Variants of a nanobody designed against an HPr domain-containing protein

The starting design is a 124-residue nanobody (VHH) that sits with all three CDR loops and part of its framework against an HPr domain-containing protein from Eubacteriales, covering a helical patch and the strands beside it. The structures, and every verdict on whether a mutation strengthens, weakens or maintains binding, come from computation rather than measurement.

Target sequence: MRSCKVQVKNPTGLHLRPAGNLCKEALKYKSMVTFNFNGGTANAKSVLSVLGACVKCGDEIELVCEGEDEEKALETLTSFIESGLGE

Starting design: EVQLVESGGGLVQPGGSLTLSCAASGFTVSGLASAWYRQAPGKKRELVAGILRGGRTVYMDSVKGRFTISRDNAKNSVYLQMNSLRAEDTAVYYCATLDEDRRGGRIDLDNELWGQGTLVTVSS

This is the structural model for those sequences.
Amino acid sequence: MRSCKVQVKNPTGLHLRPAGNLCKEALKYKSMVTFNFNGGTANAKSVLSVLGACVKCGDEIELVCEGEDEEKALETLTSFIESGLGE
Amino acid sequence: EVQLVESGGGLVQPGGSLTLSCAASGFTVSGLASAWYRQAPGKKRELVAGILRGGRTVYMDSVKGRFTISRDNAKNSVYLQMNSLRAEDTAVYYCATLDEDRRGGRIDLDNELWGQGTLVTVSS
Repeated sequence: MRSCKVQVKNPTGLHLRPAGNLCKEALKYKSMVTFNFNGGTANAKSVLSVLGACVKCGDEIELVCEGEDEEKALETLTSFIESGLGE
Repeated sequence: EVQLVESGGGLVQPGGSLTLSCAASGFTVSGLASAWYRQAPGKKRELVAGILRGGRTVYMDSVKGRFTISRDNAKNSVYLQMNSLRAEDTAVYYCATLDEDRRGGRIDLDNELWGQGTLVTVSS
């Protein structure tokens, strides 16, 4: 299991489009991909779960990857979030 | 037993309308987040519309103004009203619900419940 704190910089936070982009990228990995925020945990492979976390612009999340490709998943997804989730 | 059952799919002409229904049994959709997804043959599943715990709705850009998601707590059902249908809307439509109440209200890693789908065909 590997984890990293990362800030969401998207103007709308993790709204539908950035949430969908995060989910699409996370689905490429076999590892479980979750994040911790505000005392709760979201499944990054579920757009509905990500939307329900209500992450806003500027919020920090703790990305957690666990599985056989956890290191690559964490590295790629952390970079993707920091780059604005394709926005 | 806990399940979601979609209905209301069918063959419709471009410009036509359909209402999809998602009936829940074994649990209550009130206060839960629900969504409609679709998957065209050979394509990846994509989120079409969602209704969050507080009732806030979200839509993919290509369906905004044409589709409306709603929840009827008395009927324990979620609906997708689809208007001005286009050929590119042809897909199997799936209802999904995040059942946070079974897990004490926390976001649930394995608690996304899916229906078996209903086919919508828009014939041009």

Numbering is sequential along each chain, and residues belong to the nanobody unless marked as the target's. On the helices, Ala33 and Ala35 of CDR1 rest against target Leu48, and Leu98 of CDR3 covers target Leu48 and Ser49. Framework Leu47 meets target Leu16 and Val47, while Leu52 of CDR2 meets target Leu51. On the strands, CDR3 places Ile107 against target Thr41 and Leu109 against target Thr34. Glu112, also in CDR3, hydrogen-bonds to Ser46 in a target loop.

Trial 1 puts isoleucine in place of Leu52, tryptophan in place of Leu98 and tyrosine in place of Arg106, and is expected to reduce affinity. Both leucines lie against the target's helical patch, whereas Arg106 has no lasting partner. The variant cannot be placed reliably, so crowding by the large indole ring is only a possible cause.

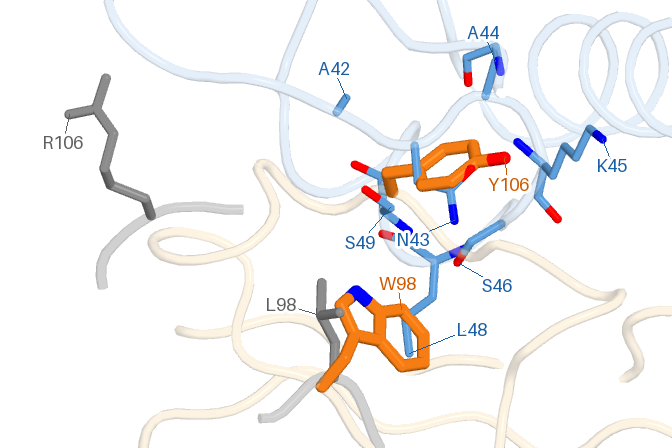
Tyr106 and Trp98 are overlaid on the starting pose near target Asn43, Ser46, Leu48 and Ser49, with old side chains in gray, new ones in orange and target residues in blue. Throughout, dashed lines are the polar contacts of just the one model drawn; only those that persist from model to model count as bonds in the text.

Trial 2 has aspartate in place of both Arg56 and Leu98, with tyrosine in place of Arg106. By the model, it is less likely to bind. Arg56 of CDR2 only grazes target His15, but Leu98 lies on target Leu48, where burying a carboxylate would probably be costly. No dependable pose emerges to confirm this.

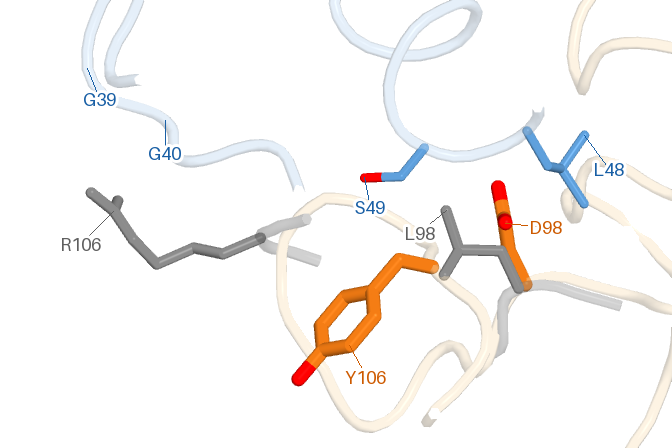
Asp98 and Tyr106 are overlaid on the starting pose, with target Gly39, Gly40, Leu48 and Ser49.

In trial 3, glycine in place of Asp110 and valine in place of Glu112 are expected to reduce affinity. Asp110 has no regular contact to lose. Valine, however, cannot reproduce the side-chain hydrogen bond from Glu112 to target Ser46, which may explain the decline, although the variant's position is uncertain.

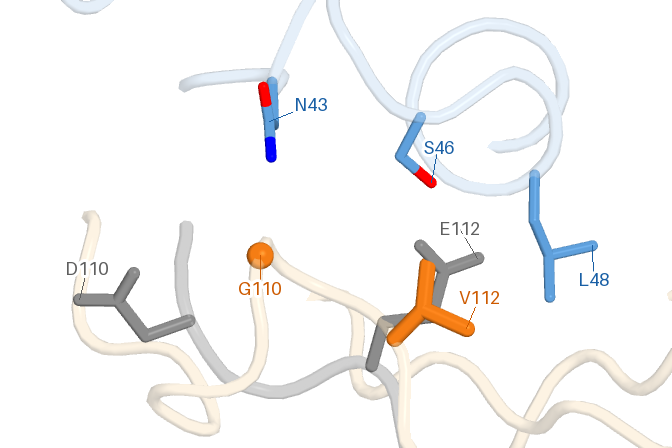
Val112 and Gly110 are superimposed on the starting pose beside target Asn43, Ser46 and Leu48.

With threonine in place of Ile107 and serine in place of Glu112, trial 4 is modelled as less likely to bind. Threonine offers less nonpolar surface to target Thr41, and serine may be too short to reach target Ser46. Both ideas are inferences from the old contacts, since the new ones are unresolved.

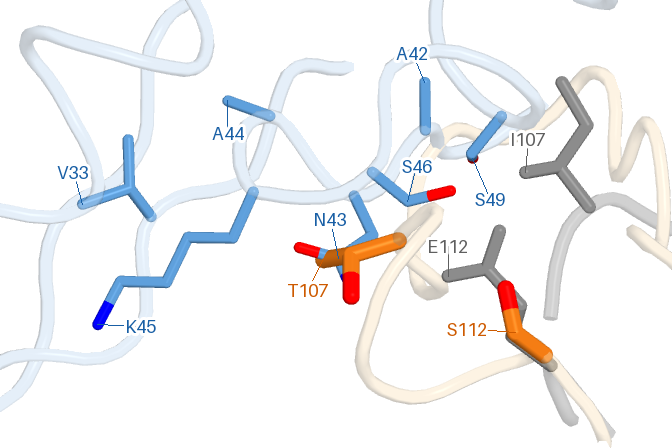
Thr107 and Ser112 are laid onto the starting pose near target Val33, Asn43, Ser46 and Ser49.

Trial 5 introduces glutamate in place of Ala33 and isoleucine in place of Arg106, and the expected affinity falls. Arg106 makes no consistent contact, while the methyl group of Ala33 rests on target Leu48. A longer, charged side chain plausibly suits that nonpolar neighbor poorly, but the model settles on no clear arrangement.

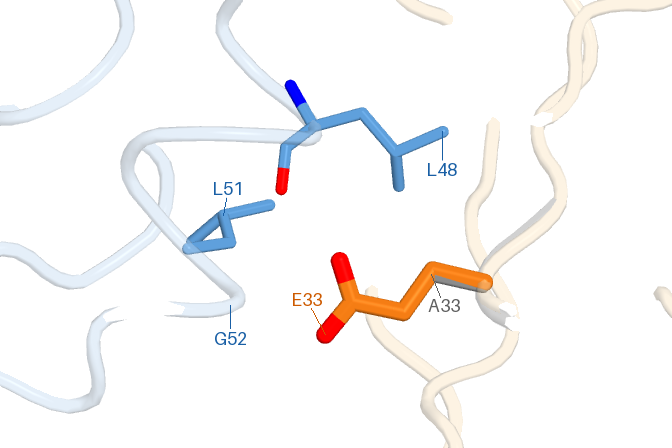
Glu33 is overlaid on the starting pose with target Leu48, Leu51 and Gly52.

Trial 6 combines histidine in place of Ser34 with aspartate in place of Leu98, a pair expected to reduce affinity. Ser34 of CDR1 brushes target Leu48, and Leu98 sits firmly against it. The variant has no trustworthy pose; as in trial 2, trading hydrophobic contact for charge is a reasonable suspect.

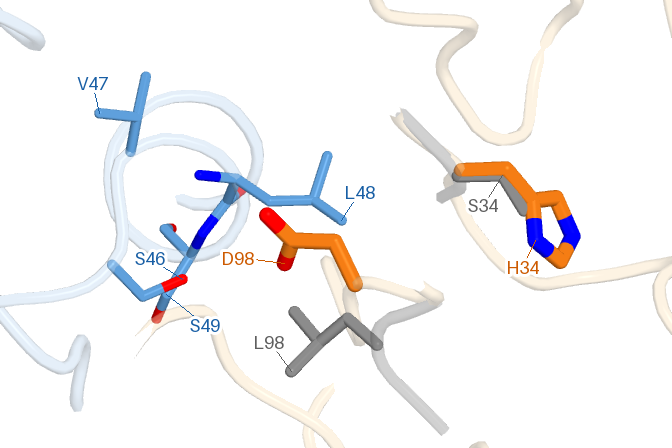
Asp98 and His34 are superimposed on the starting pose beside target Ser46, Val47, Leu48 and Ser49.

Trial 7 uses isoleucine in place of Ala33, phenylalanine in place of Ala35 and asparagine in place of Glu112. The model rates it less likely to bind. Both alanines already reach target Leu48, so larger groups may not fit, and the partner of target Ser46 also loses its charge. The new contacts are uncertain, and the starting design remains the current lead.

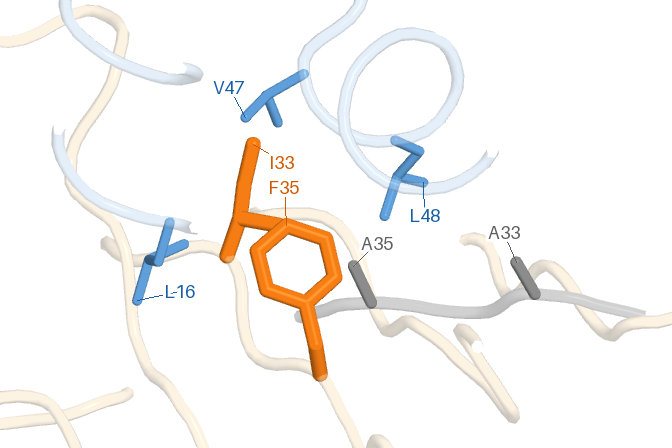
Phe35 and Ile33 are shown with target Leu16, Val47 and Leu48.

Trial 8 puts leucine in place of Asp99, glycine in place of Asp110 and aspartate in place of Glu112, and is expected to enhance affinity. Position 110, previously unengaged, now forms a backbone hydrogen bond with target Asn43, and Asp112 keeps the bond to target Ser46. Position 99 has no stable contact before or after, and Ile107 leaves target Thr41. Trial 3 also carries Gly110, so keeping a partner for target Ser46 may be the difference, though Leu99 could contribute. All three mutations pass into the current lead.

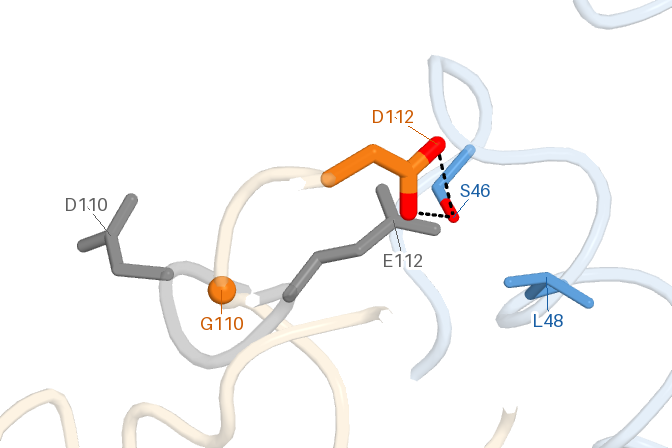
Asp112 and Gly110 are shown with target Ser46 and Leu48.

Trial 9 has tryptophan in place of Ser34, tyrosine in place of Arg106 and threonine in place of Leu109. It is far less likely to bind, by the model. In the current lead, Arg106 hydrogen-bonds to target Thr34 and Leu109 leans on the same residue, while Ser34 skims target Leu48. Disturbed strand contacts or added bulk in CDR1 could be responsible, but no reliable pose distinguishes them.

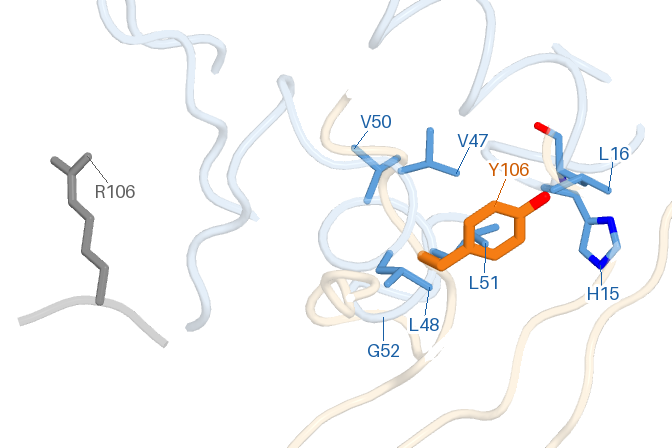
Tyr106 is overlaid on the current lead's pose, with target His15, Leu16, Leu48 and Leu51 among the residues drawn.

In trial 10, arginine in place of Asp101 and glutamate in place of Gly110 are expected to enhance affinity greatly. Glu110 retains the backbone bond to target Asn43 and adds a hydrogen bond to target Ser49, whose hydroxyl suits a carboxylate. Asn111 also gains a bond to target Asn43. Elsewhere, Ala33 eases off target Leu48, and a close approach of like charges between framework Lys44 and target Lys24 disappears. Position 101 has no lasting contact in either form, so Glu110 seems the likelier cause, though it is not tested alone. Both mutations are kept.

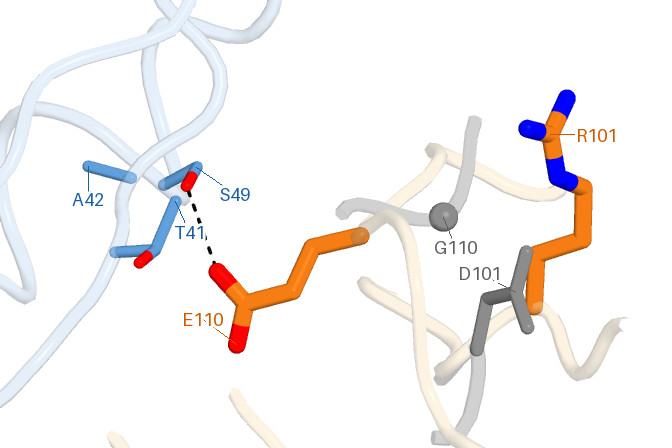
Glu110 and Arg101 are shown with target Thr41, Ala42 and Ser49.

With glycine in place of Glu110 and leucine in place of Asn111, trial 11 is modelled as much less likely to bind. The backbone bond to target Asn43 survives, but the bond to target Ser49 goes. Leu111 merely brushes target Asn43, where asparagine forms a hydrogen bond, and Lys44 no longer rests against target Lys24. Since Arg101 is still present, the result suggests that the polar contacts of this CDR3 segment matter.

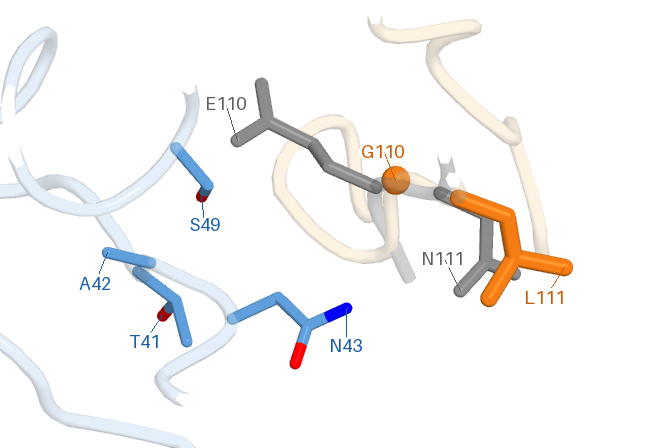
Gly110 and Leu111 appear with target Thr41, Ala42, Asn43 and Ser49.

Trial 12 introduces tryptophan in place of Tyr59 and threonine in place of Leu98, and the expected affinity drops sharply. Tyr59 of CDR2 has only a glancing contact with target Leu16. Threonine, shorter and more polar than leucine, probably covers target Leu48 and Ser49 less well, although the variant's placement is unresolved and tryptophan may share the blame.

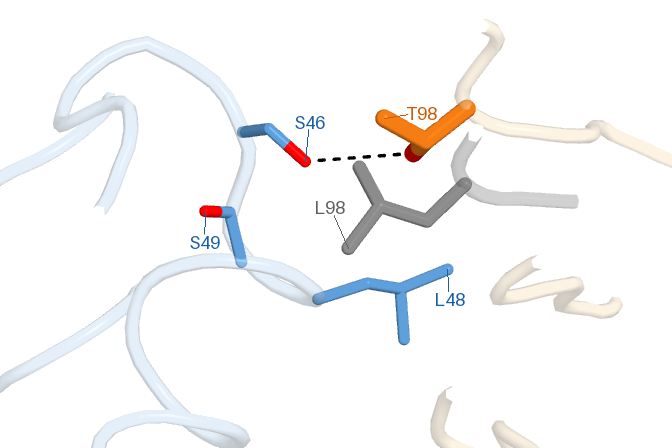
Thr98 is shown with target Ser46, Leu48 and Ser49.

Trial 13 pairs aspartate in place of Leu98 with proline in place of Asp112 and is expected to reduce affinity greatly. Asp98 gives up the packing against target Leu48 and Ser49 and hydrogen-bonds to target Ser46, which Pro112 no longer engages. The nanobody shifts, bringing Ala33 and Leu52 onto target Leu48 and Arg106 into a salt bridge with target Glu66. Meanwhile Lys44 leaves target Lys24, Leu47 leaves target Leu16, and Glu110 loses its backbone bond to target Asn43. The new contacts apparently do not make up for the old.

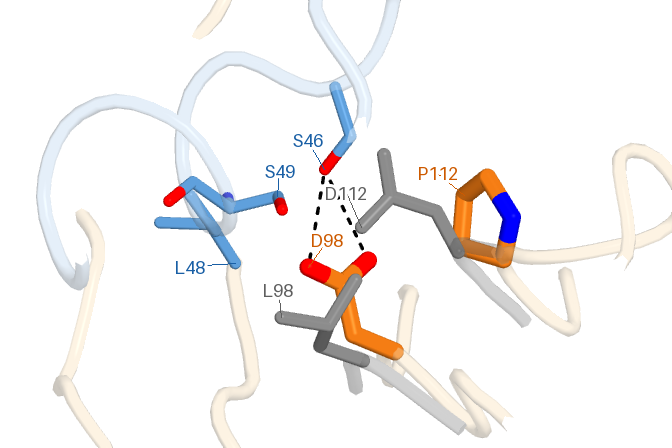
Asp98 and Pro112 appear with target Ser46, Leu48 and Ser49.

Trial 14 has leucine in place of Val58 and isoleucine in place of Leu98. The model finds it far less likely to bind. Val58 only grazes target His15 and Leu51, while Leu98 fits against target Leu48 and Ser49. Both mutations preserve hydrophobicity, so shape may be the issue, as isoleucine branches closer to the backbone. Without a dependable pose, the contacts do not explain so large a loss.

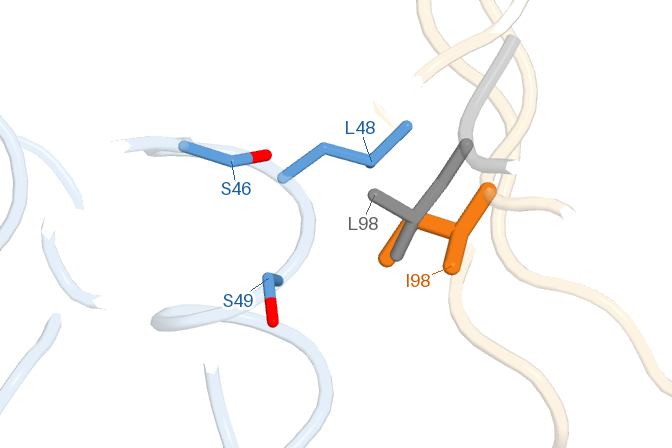
Ile98 is drawn beside target Ser46, Leu48 and Ser49.

In trial 15, methionine in place of Ala33 and phenylalanine in place of Ala96 are expected to reduce affinity substantially. Both alanines touch target Leu48 only lightly in the current lead. Their replacements press against it, and Met33 also reaches target Gly52. The nanobody moves, restoring Ile107 to target Thr41 but losing the same Lys44, Leu47 and Glu110 contacts as in trial 13. The extra bulk seems to lever it out of position.

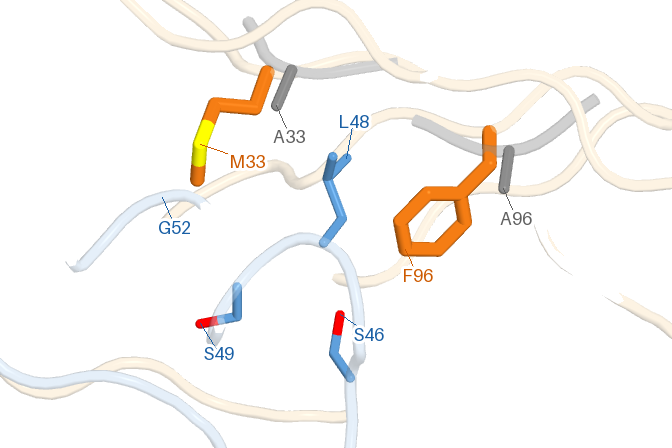
Met33 and Phe96 are shown with target Ser46, Leu48, Ser49 and Gly52.

Trial 16 uses threonine in place of Ser34 and glutamate in place of Asn111, and is more likely to bind, by the model. The new threonine skims target Leu48 just as serine does, while Glu111 trades a hydrogen bond with target Asn43 for a faint contact. These contacts do not explain the gain, but they suggest that the Asn111 bond is dispensable. The variant becomes the current lead.

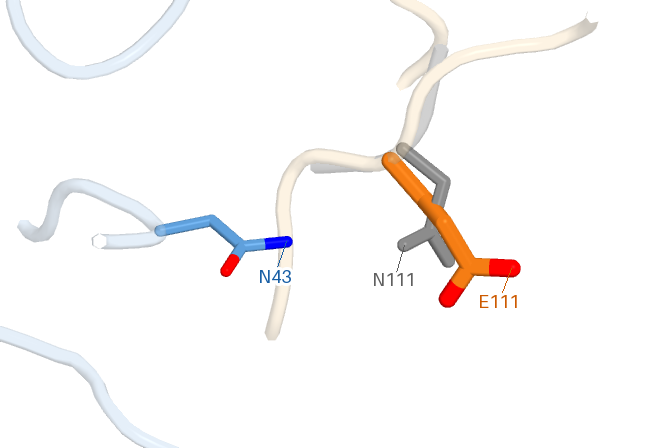
Glu111 is shown with target Asn43.

Trial 17 puts proline in place of the nanobody's Thr34, phenylalanine in place of Leu109 and glycine in place of Asp112. A large reduction in affinity is expected. Leu109 by now lies against target Met32 and Asn43, where a ring may fit poorly. Glycine removes the side chain bonded to target Ser46, and proline could distort CDR1 beside target Leu48. The model yields no firm pose to separate these possibilities.

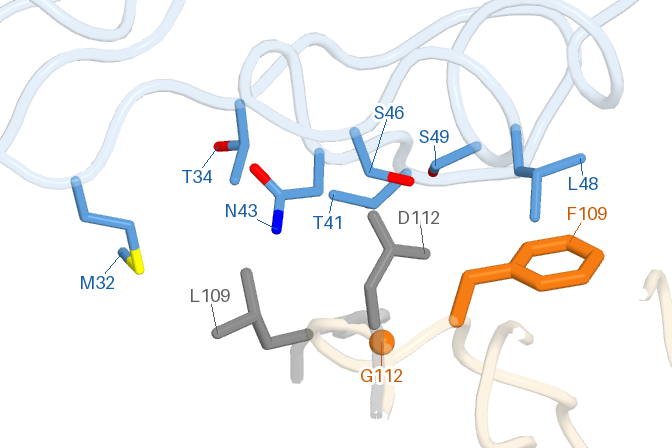
Phe109 and Gly112 are overlaid on the current lead's pose near target Met32, Thr34, Asn43 and Ser46.

With glycine in place of Glu110 and valine in place of Asp112, trial 18 is much less likely to bind, according to the model. The two carboxylates are the hydrogen-bond partners of target Ser49 and Ser46, and neither replacement has a side chain that can take over. The variant's placement is doubtful, but losing both bonds is a plausible cause, consistent with trials 3 and 11.

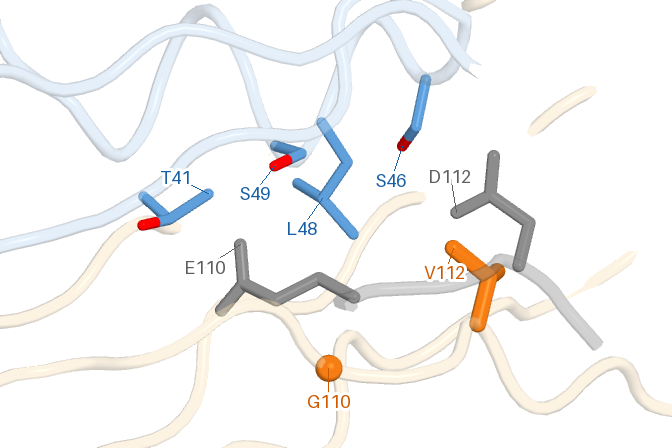
Gly110 and Val112 appear with target Thr41, Ser46, Leu48 and Ser49.

Trial 19 introduces aspartate in place of Val58 and valine in place of Tyr59, and is expected to reduce affinity greatly. Position 58 goes from brushing target Leu51 to lying against target Leu16, which position 59 still touches only lightly. In the shifted pose, Met60 meets target Leu16 and Arg17, and Asp61 forms a salt bridge with target Arg17, but Glu110 loses its backbone bond to target Asn43. That loss and a charge set against leucine may outweigh the additions.

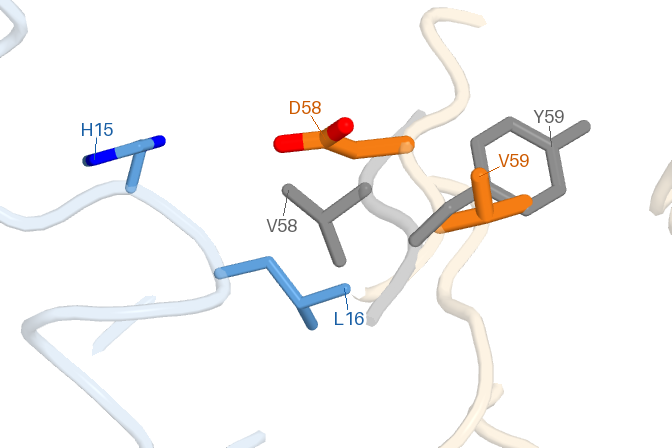
Asp58 and Val59 are shown with target His15 and Leu16, with the previous nanobody laid onto the new pose.

The best design overall is that of trial 16, which the model rates far more likely to bind than the start. It differs from the start by carrying Thr34, Leu99, Arg101, Glu110, Glu111 and Asp112, and its interface is predicted with confidence.

Final design: EVQLVESGGGLVQPGGSLTLSCAASGFTVSGLATAWYRQAPGKKRELVAGILRGGRTVYMDSVKGRFTISRDNAKNSVYLQMNSLRAEDTAVYYCATLLERRRGGRIDLEEDLWGQGTLVTVSS

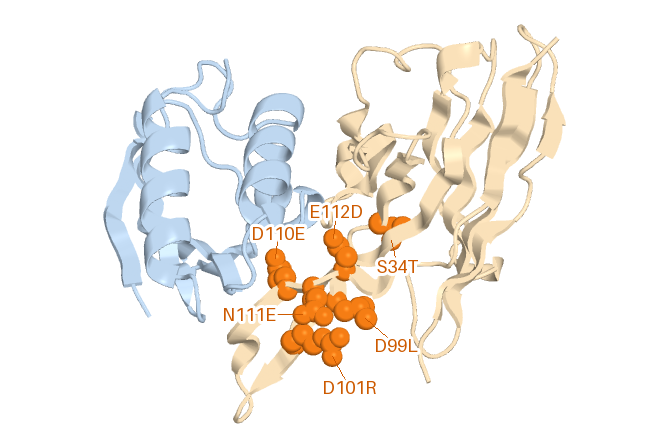
The final complex is shown with the target in pale blue, the nanobody in pale orange and the side chains that differ from the start as orange spheres.

Against this target, the predictions favor a closely fitted nonpolar surface over the helices: small residues at 33 and 35 and leucine at 98 around target Leu48, Leu47 against target Leu16, Val47 and Leu48, and Leu52 against target Leu51. Beside this patch they favor two acidic hydrogen-bond acceptors, glutamate at 110 for target Ser49 and aspartate at 112 for target Ser46, together with the backbone bond between position 110 and target Asn43. Leu109 against target Met32 and Asn43, and Lys44 against target Lys24, complete the interface.

The predictions disfavor bulk at 33, 35 and 96, charge against the target's exposed leucines, and the loss of either acidic side chain. Every variant that replaces Leu98 also fares worse, even with isoleucine, although these lessons all come from mutations made in combination. Added packing or a new salt bridge is not expected to help when it comes with a shift that breaks the backbone bond to target Asn43.